The starting design was a 64-residue helical minibinder modelled against a Sel1 repeat family protein from Gammaproteobacteria. Every structure and binding effect described here was inferred by computation, and none was observed in an experiment.

Target sequence: MLENQSTSQMQKNIFNNAFDKWKQGDEENSVPIFKKLAKDGHVMAQLILGHHYHRENDIQQAIKWYKKAALSREPNAYLSLAMIYDPTNLLNANGARCAFIDAVEAQNSYIRAFKGFLWRATNGEPDAMSMLADFYAGGMGIETNLEKYKYWRDQTYIFHTGKPFDEQDWIS

Starting binder sequence: MSELQKETPEWMLKEIREDIKELKERGHSKSEIVQYLTKKYAFLFNGVDEQFDFKKLANELVDE

Folding the sequences together gives this model.
């Protein structure tokens, strides 16, 4: 009886406990749990594994797990892939990482990340609003657009302050 | 040490600070560095705690 509804809550609790351990540096008691969750389709666990393998300079495994997260259309997965493929990323100058640079895949990944963040921002997610402003300001996979940058910057400000945009407050 | 820094694991702060040092040595602006850090790290914070302001943390660390 409790198992059906508690299965999703149980997985969330399992993830949170493992994440706390991982933040404390306890990979022995966290990474195996993330692997189990990631194999079962847990998107955030898939992203964490991608980051874990990226830190260990195992870029093939990092790409594998980011691609699995991208199957769920997770924009952070596409963004992480874009950074791996991006020839302008300074950290990609490392020898082993140079083998994975692919400007076409970087551009495609940035576009897909943009579309995912656009969807989430238009559905009211404040972190996505902030990220979308960055995309328009920086031209990541898209053309820069000052008008749309200002729009999403303002929406982010309104969400956090509850007030109309105030440039003086923003600057300070 | 700010509250955001106290809530951040030491190994992550070390990694972020190393990236900042390298990007500053390469002549990147504060805004470029914050954008890079956001792309690389923000999901590790926002995916579990929507209230964690990663950009505020990144700006603080760049200003050190």
């Amino acid at each position: 009886m409790l198992e059906n509804q508690s299965t999703s809550q149980m997985q969330k609790n399992i993830f949170n406990n493992a994440f706390d351990k991982w933040k404390q540096g306890d990979e022995e008691n966290s990474v195996p749990i993330f692997k189990k969750l990631a194999k079962d389709g847990h998107v955030m666990a898939q992203l964490i594994l991608g980051h874990h393998y990226h830190r260990e300079n195992d870029i093939q495994q990092a790409i594998k797990w980011y691609k699995k997260a991208a199957l769920s259309r997770e924009p952070n997965a596409y963004l992480s892939l874009a950074m791996i493929y991006d020839p302008t990323n300074l950290l990609n100058a490392n020898g082993a990482r140079c083998a994975f640079i692919d400007a076409v895949e970087a551009q495609n990944s940035y576009i897909r990340a943009f579309k995912g963040f656009l969807w989430r921002a238009t559905n009211g997610e404040p972190d996505a609003m902030s990220m979308l402003a960055d995309f328009y300001a920086g031209g990541m996979g898209i053309e820069t657009n000052l008008e749309k940058y200002k729009y999403w910057r303002d929406q982010t400000y309104i969400f956090h302050t509850g007030k109309p945009f105030d440039e003086q407050d923003w600057i300070s | 040490m700010s509250e955001l820094q106290k809530e951040t694991p030491e190994w992550m702060l070390k990694e972020i600070r190393e990236d900042i040092k390298e990007l500053k040595e390469r002549g990147h602006s504060k805004s470029e560095i914050v954008q890079y850090l956001t792309k690389k790290y923000a999901f590790l914070f926002n995916g579990v705690d929507e209230q964690f302001d990663f950009k505020k943390l990144a700006n603080e660390l760049v200003d050190e």

The binder's third helix supplied much of the interface. Its Y36, K39 and K40 gathered around target M83, while Y41, F43, L44 and V48 lay along a surface formed by target F19, W22, L47, H51 and N76. From the second helix, W11 rested against target W22 and R55, E15 formed a salt bridge with that same arginine, and D19, E22 and L23 met target L90 and L91. Binder K55, on the fourth helix, paired with target D134.

## Mutant 1: R26→I and F43→S

Predicted affinity decreased with R26→I and F43→S together. Binder R26, in the second helix, had only grazed target L90, and isoleucine found no lasting partner. Binder F43 had packed against target L47 and N76. Serine kept the N76 contact and hydrogen-bonded to target H51, but no longer reached L47. A small polar group may be a poor substitute for a ring on that nonpolar surface, though the two mutations cannot be judged separately. The starting design was kept.

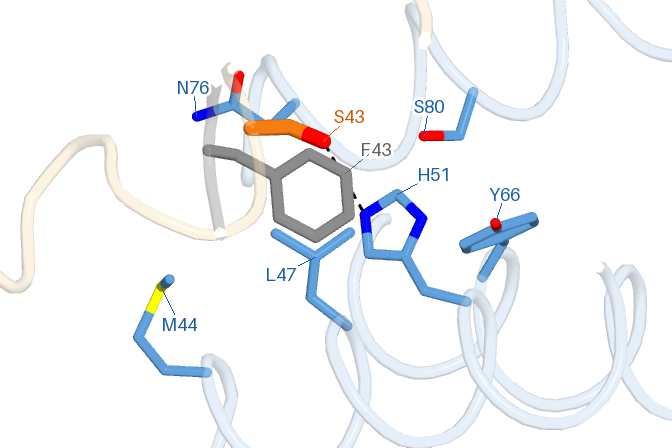
F43→S near target L47, H51 and N76, with the old side chain in gray, the new one in orange and target residues in blue. Here and below, any dashes link polar atoms that lie close in one sampled model; the description keeps to bonds found in a majority of the models.

## Mutant 2: T38→N

On the starting design, T38→N left predicted affinity about the same. The threonine, in the binder's third helix, barely reached target M131 and D134. Asparagine, whose amide can both donate and accept hydrogen bonds, bonded to target S130 and D134, while binder K40 lost contact with target M83. The new bonds brought no clear net gain, and the mutation was set aside.

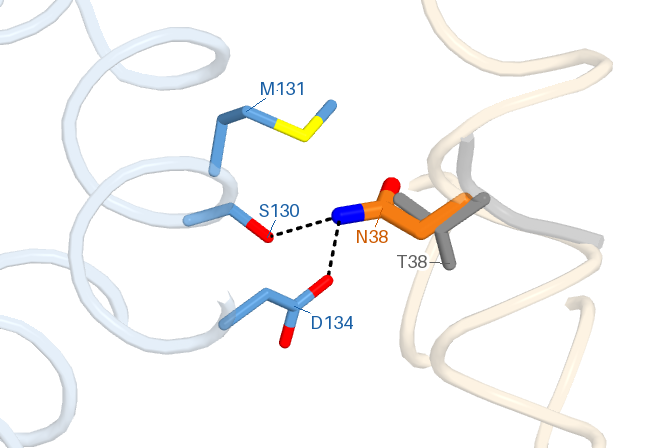
T38→N beside target S130, M131 and D134.

## Mutant 3: K55→R

K55→R had no clear predicted effect on binding. Arginine preserved the salt bridge from the binder's fourth helix to target D134, and binder N59 picked up a contact with target I171. Either positive side chain seemed able to serve the aspartate, and lysine stayed.

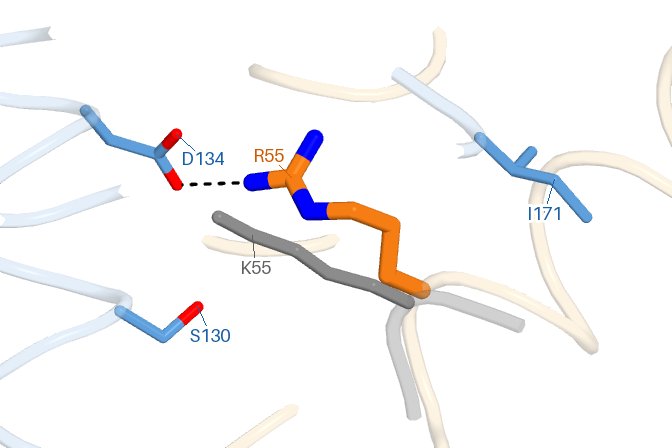
K55→R with target S130, D134 and I171.

## Mutant 4: Q35→Y and Y36→I

Combining Q35→Y with Y36→I was predicted to destabilize the complex severely. In the binder's third helix, Q35 had skimmed target D134, G138 and M140, and Y36 had packed against target M83 and L91. The mutant could not be placed reliably on the target, so its contacts are unknown. Crowding at position 35 or loss of the ring at 36 could each be responsible. Neither mutation was kept.

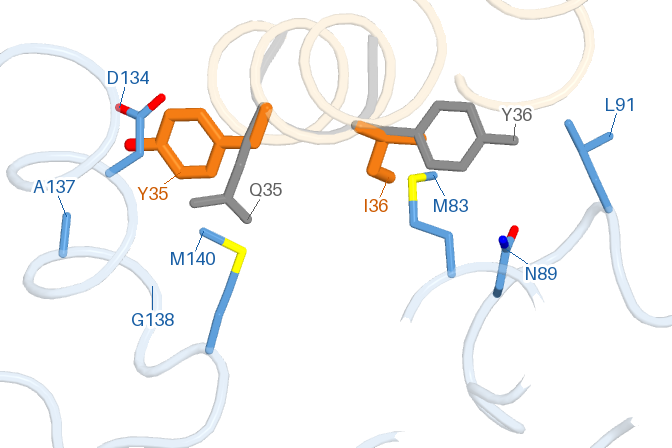
Q35→Y and Y36→I, with the mutant laid onto the earlier design's pose near target M83, L91, D134, G138 and M140.

## Mutant 5: E50→F

Predicted affinity hardly moved with E50→F. This binder loop residue had only brushed target D127, and phenylalanine made no steady contact. Elsewhere, binder F43 gained target W22 and I48, and binder W11 took over from Y41 and L44 against target H51. The reshuffling offered no evident advantage, so the starting design remained the best so far.

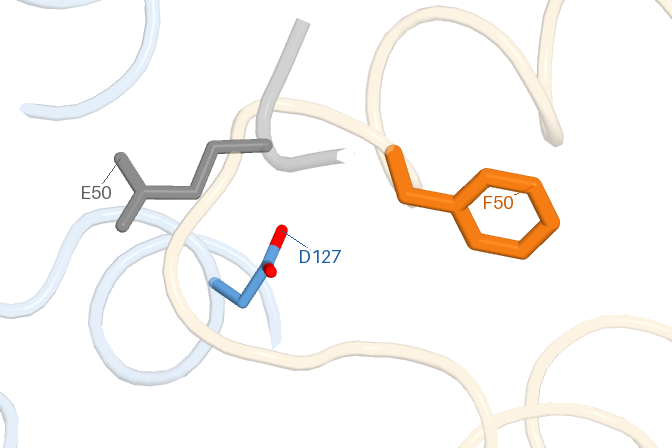
E50→F near target D127, with the old binder laid onto the new pose.

## Mutant 6: Q35→M and K39→R

The pair Q35→M and K39→R was predicted to improve binding. Where binder Q35 had made only glancing contact, methionine packed against target D134. Arginine lay against target L79, M83 and M140 just as lysine had, since both carry a long hydrocarbon stretch beneath their charge. Closer packing at position 35 is a plausible explanation, but this mutant alone could not divide the credit. It became the best design so far.

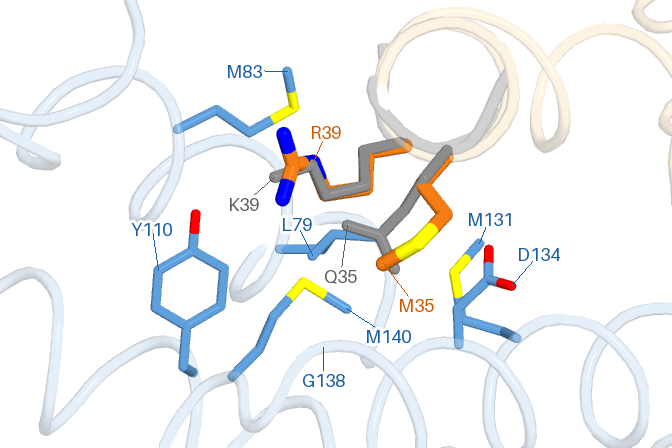
Q35→M and K39→R among target L79, M83, D134, G138 and M140.

## Mutant 7: R26→M and E50→F

With R26→M and E50→F added, predicted affinity fell. In the best design so far, binder R26 hydrogen-bonded to the backbone of target L90. Methionine could pack against that leucine but could not replace the bond. Binder position 50 had no stable target contact before or after. Because E50→F had been neutral earlier, suspicion falls on losing the arginine, although that change was not tested alone. Both mutations were dropped.

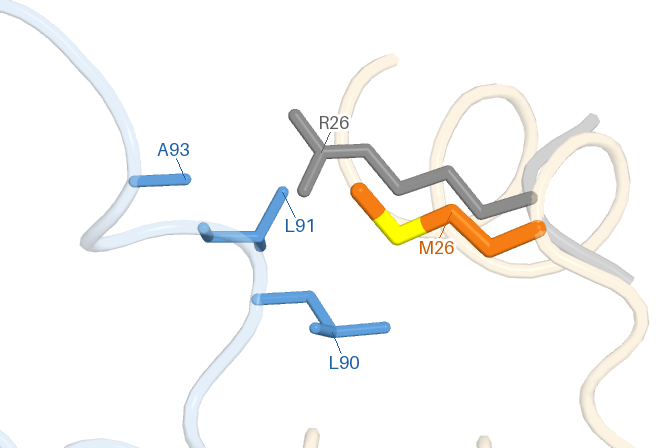
R26→M beside target L90, L91 and A93.

## Mutant 8: E22→M

E22→M was essentially neutral for predicted binding. Glutamate and methionine both packed against target L91 from the binder's second helix. A nonpolar side chain might seem the better partner for leucine, but glutamate's own methylene groups may already have supplied what this contact needed. E22 was retained.

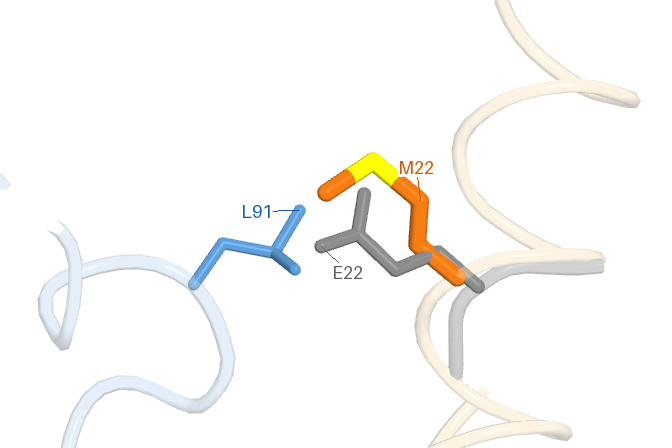
E22→M against target L91.

## Mutant 9: Y36→A

Y36→A caused a large drop in predicted affinity. The binder's tyrosine had spanned target M83 and L91, whereas alanine touched only L91. Binder E22 also lost target L91, and T38 lost target M131. New contacts from binder R39 to target Y110 and from K40 to target L91 did not compensate.

This single mutation suggests that a broad side chain is needed across the hydrophobic patch. It also fits mutant 4, where the ring was replaced by the shorter, branched isoleucine. The tyrosine stayed.

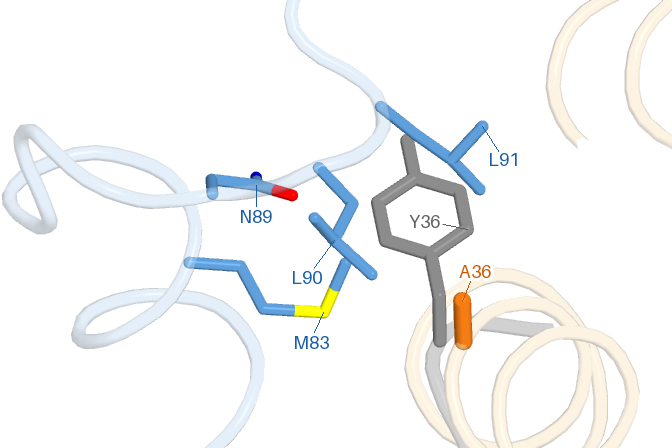
Y36→A next to target M83, L90 and L91.

## Mutant 10: Q51→N

The predicted effect of Q51→N was negligible. Glutamine in this binder loop had rested on target F159, and asparagine, one methylene shorter, no longer held the contact. That touch apparently contributed little, and the best design so far was unchanged.

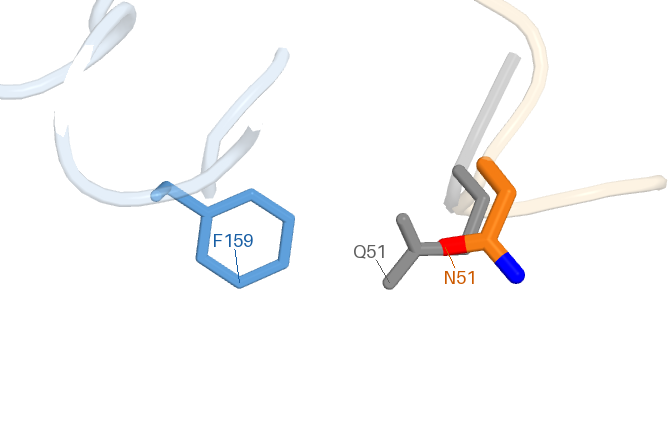
Q51→N near target F159.

## Mutant 11: R39→K

Reverting binder position 39 with R39→K left predicted affinity roughly level. Lysine covered the same target residues, L79, M83 and M140. Binder M35 gained target G138, while binder K55 lost a hydrogen bond to the backbone of target S130. Since this mutant carried Q35→M alone and still kept pace, methionine was probably the main source of the gain in mutant 6. Arginine remained in place.

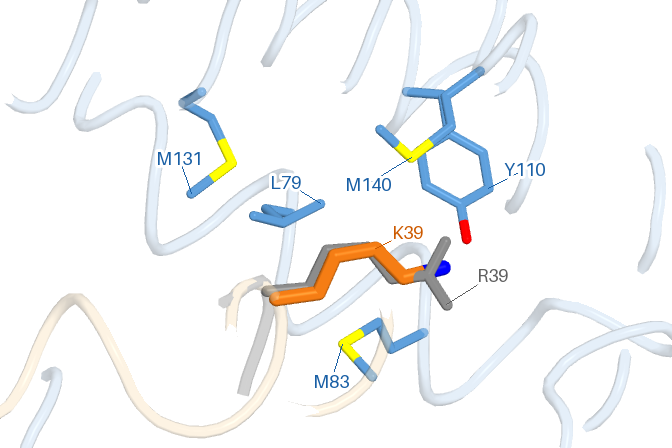
R39→K against target L79, M83 and M140.

## Mutant 12: V48→I

V48→I made little difference to predicted binding. At the end of the binder's third helix, valine had packed against target F19, and the slightly larger isoleucine met target K23 instead. This looked like an even exchange of contacts, and valine was kept.

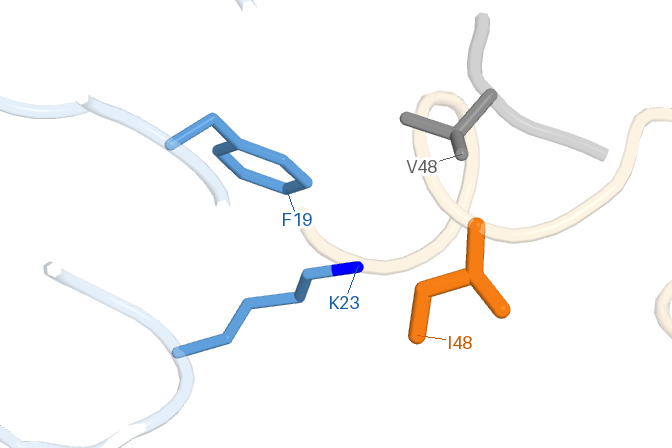
V48→I with target F19 and K23.

## Mutant 13: T38→N

Introduced alongside M35 and R39, T38→N increased predicted affinity. Binder T38 had packed against target M131, and asparagine again hydrogen-bonded to target S130 and D134, a hydroxyl-bearing and an acidic residue well suited to an amide. The gain came despite binder R26 losing its bond to target L90, H28 leaving that leucine, and K55 losing a bond to target S130.

The same asparagine bonds had brought no clear benefit in mutant 2. Their value may depend on the neighboring residues, though the contacts do not show how. N38 was carried forward with M35 and R39.

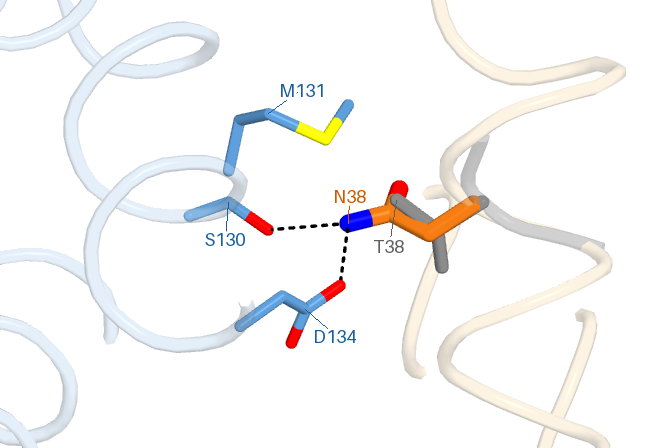
T38→N at target S130, M131 and D134.

## Mutant 14: N59→K

Predicted affinity held steady with N59→K. Asparagine in the binder's fourth helix had no consistent partner, while the longer lysine packed on target W170 and hydrogen-bonded to its backbone. That residue lies near the end of the target chain, where flexibility may limit what a contact is worth. The mutation was not adopted.

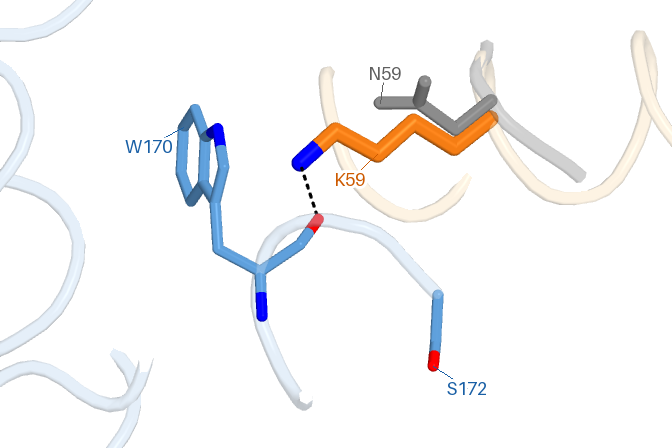
N59→K near target W170 and S172.

## Mutant 15: D53→S

D53→S was predicted to impair binding. Aspartate in the binder's loop had lain against target H160, and serine lost that contact. Binder F52 moved onto H160, Q51 met target D127 and K55 bonded to target S130. Meanwhile, binder N38 lost its bond to S130, N46 left target D127 and V48 left target F19. Such scattered changes suggest that the aspartate helped position the loop and nearby helix, so it was retained.

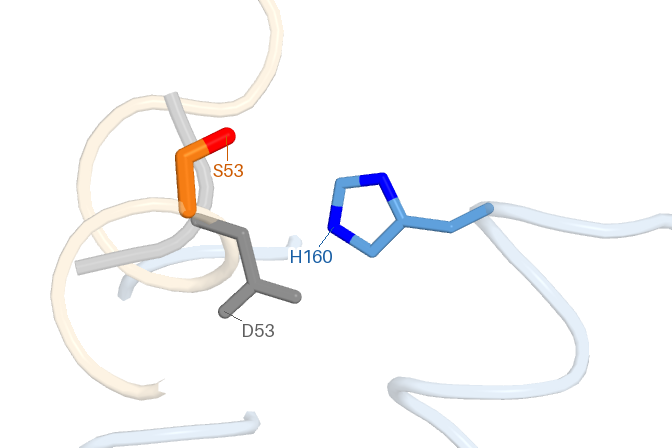
D53→S beside target H160.

## Mutant 16: G47→M

Predicted affinity rose with G47→M. Glycine, having no side chain, had made no steady target contact from this spot in the binder's third helix. Methionine reached five hydrophobic target residues: F15, F19, M44, L47 and I48. Its flexible, nonpolar chain appears to have filled a pocket that was previously unused, and methionine also generally favors a helix more than glycine does. Farther away, binder L23 and H28 settled against target L90, and R26 regained its bond to that residue's backbone. This mutant became the best design so far.

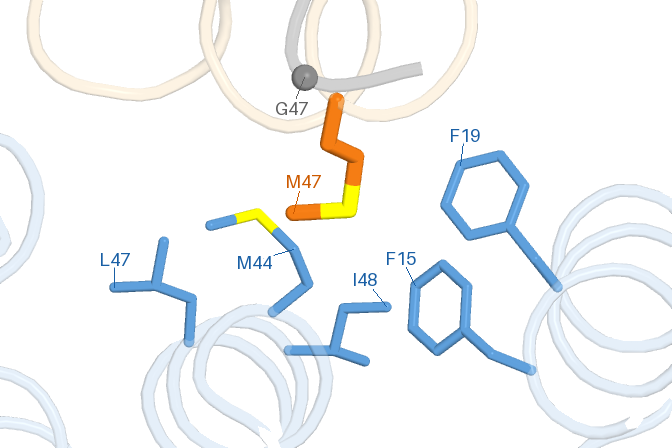
G47→M among target F15, F19, M44, L47 and I48.

## Mutant 17: E7→Q

E7→Q produced no appreciable change in predicted binding. Glutamate in the binder's first helix had no regular contact with the target, and glutamine only grazed target K23. Removing a charge so far out on the periphery seemed to matter little, and E7 stayed.

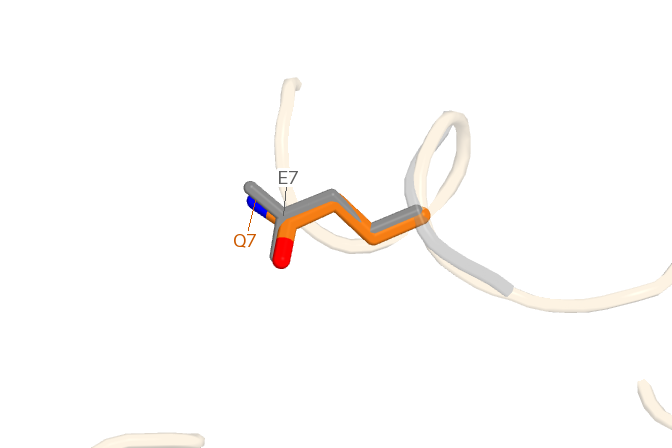
E7→Q, with no target residue close enough to be drawn.

## Mutant 18: R39→K

With N38 and M47 now present, R39→K again left predicted affinity about where it was. Both binder side chains packed against target L79, M83 and M140, supporting the idea that their shared length matters more than the type of charged tip. The best design so far kept its arginine.

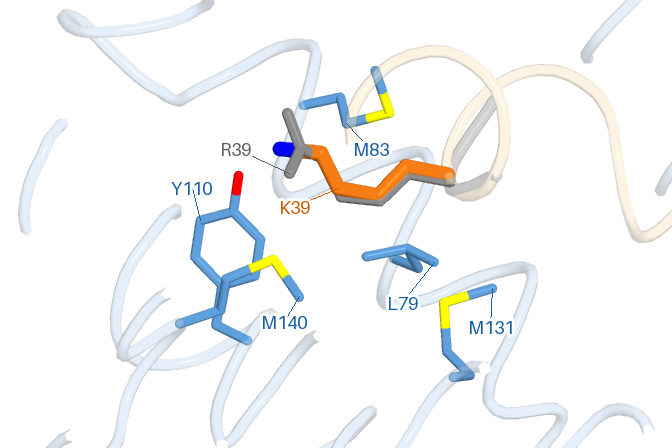
R39→K alongside target L79, M83 and M140.

## Mutant 19: H28→K

H28→K was predicted neither to stabilize nor to destabilize the complex appreciably. Lysine took over histidine's packing on target L90 from the loop after the binder's second helix. Binder R26 gained packing on that leucine as L23 and Y36 lost it, suggesting that several side chains can share the job. The mutation was not kept.

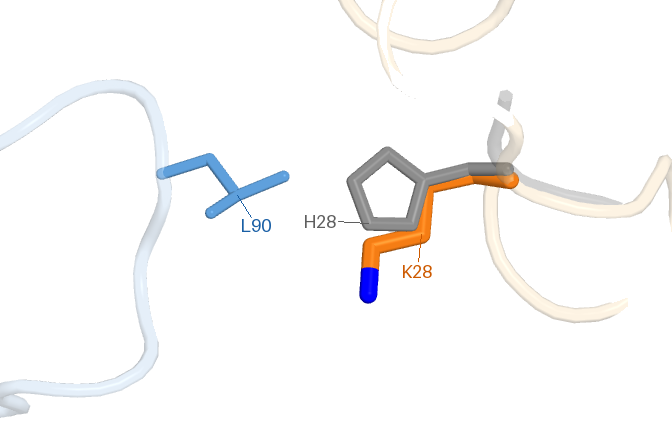
H28→K against target L90.

## What this target wants from a binder

The best design overall was mutant 16, carrying Q35→M, T38→N, K39→R and G47→M. Its predicted binding was far better than that of the starting design, and its interface was modelled with confidence.

Final binder sequence: MSELQKETPEWMLKEIREDIKELKERGHSKSEIVMYLNRKYAFLFNMVDEQFDFKKLANELVDE

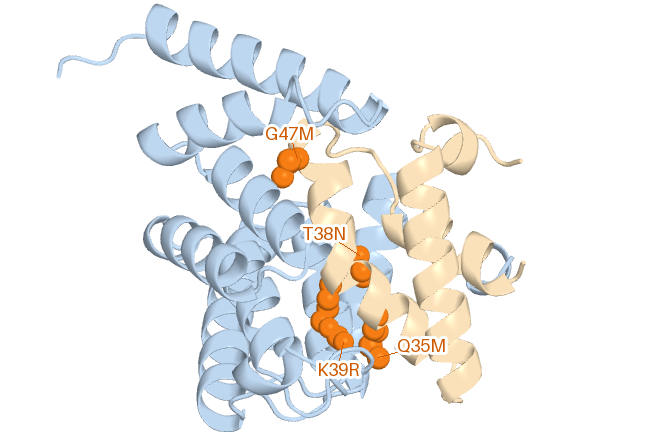
The final complex, with the target in pale blue, the binder in pale orange and side chains that differ from the start as orange spheres.

The predictions favor an interface carried by the binder's third helix. Position 36 wants a broad side chain such as tyrosine across target M83 and L91, and position 47 a flexible hydrophobic one such as methionine in the pocket lined by target F15, F19, M44, L47 and I48. Methionine suits position 35 against target D134 and G138. In that setting, asparagine at 38 supplies useful hydrogen bonds to target S130 and D134. Either lysine or arginine can lie over target L79, M83 and M140 from position 39, or pair with target D134 from position 55. Binder W11, E15 and L44 held the region around target W22 and R55 in both the starting and final designs, but were never mutated.

The predictions argue most strongly against shrinking binder Y36, and also against replacing D53 with serine. Binder F43 and R26 are worth preserving, with less certainty because each was changed only in double mutants. Conservative swaps and added contacts at the rim did little for predicted affinity, which responded better to filling the hydrophobic pocket and fitting the third helix more closely to the target.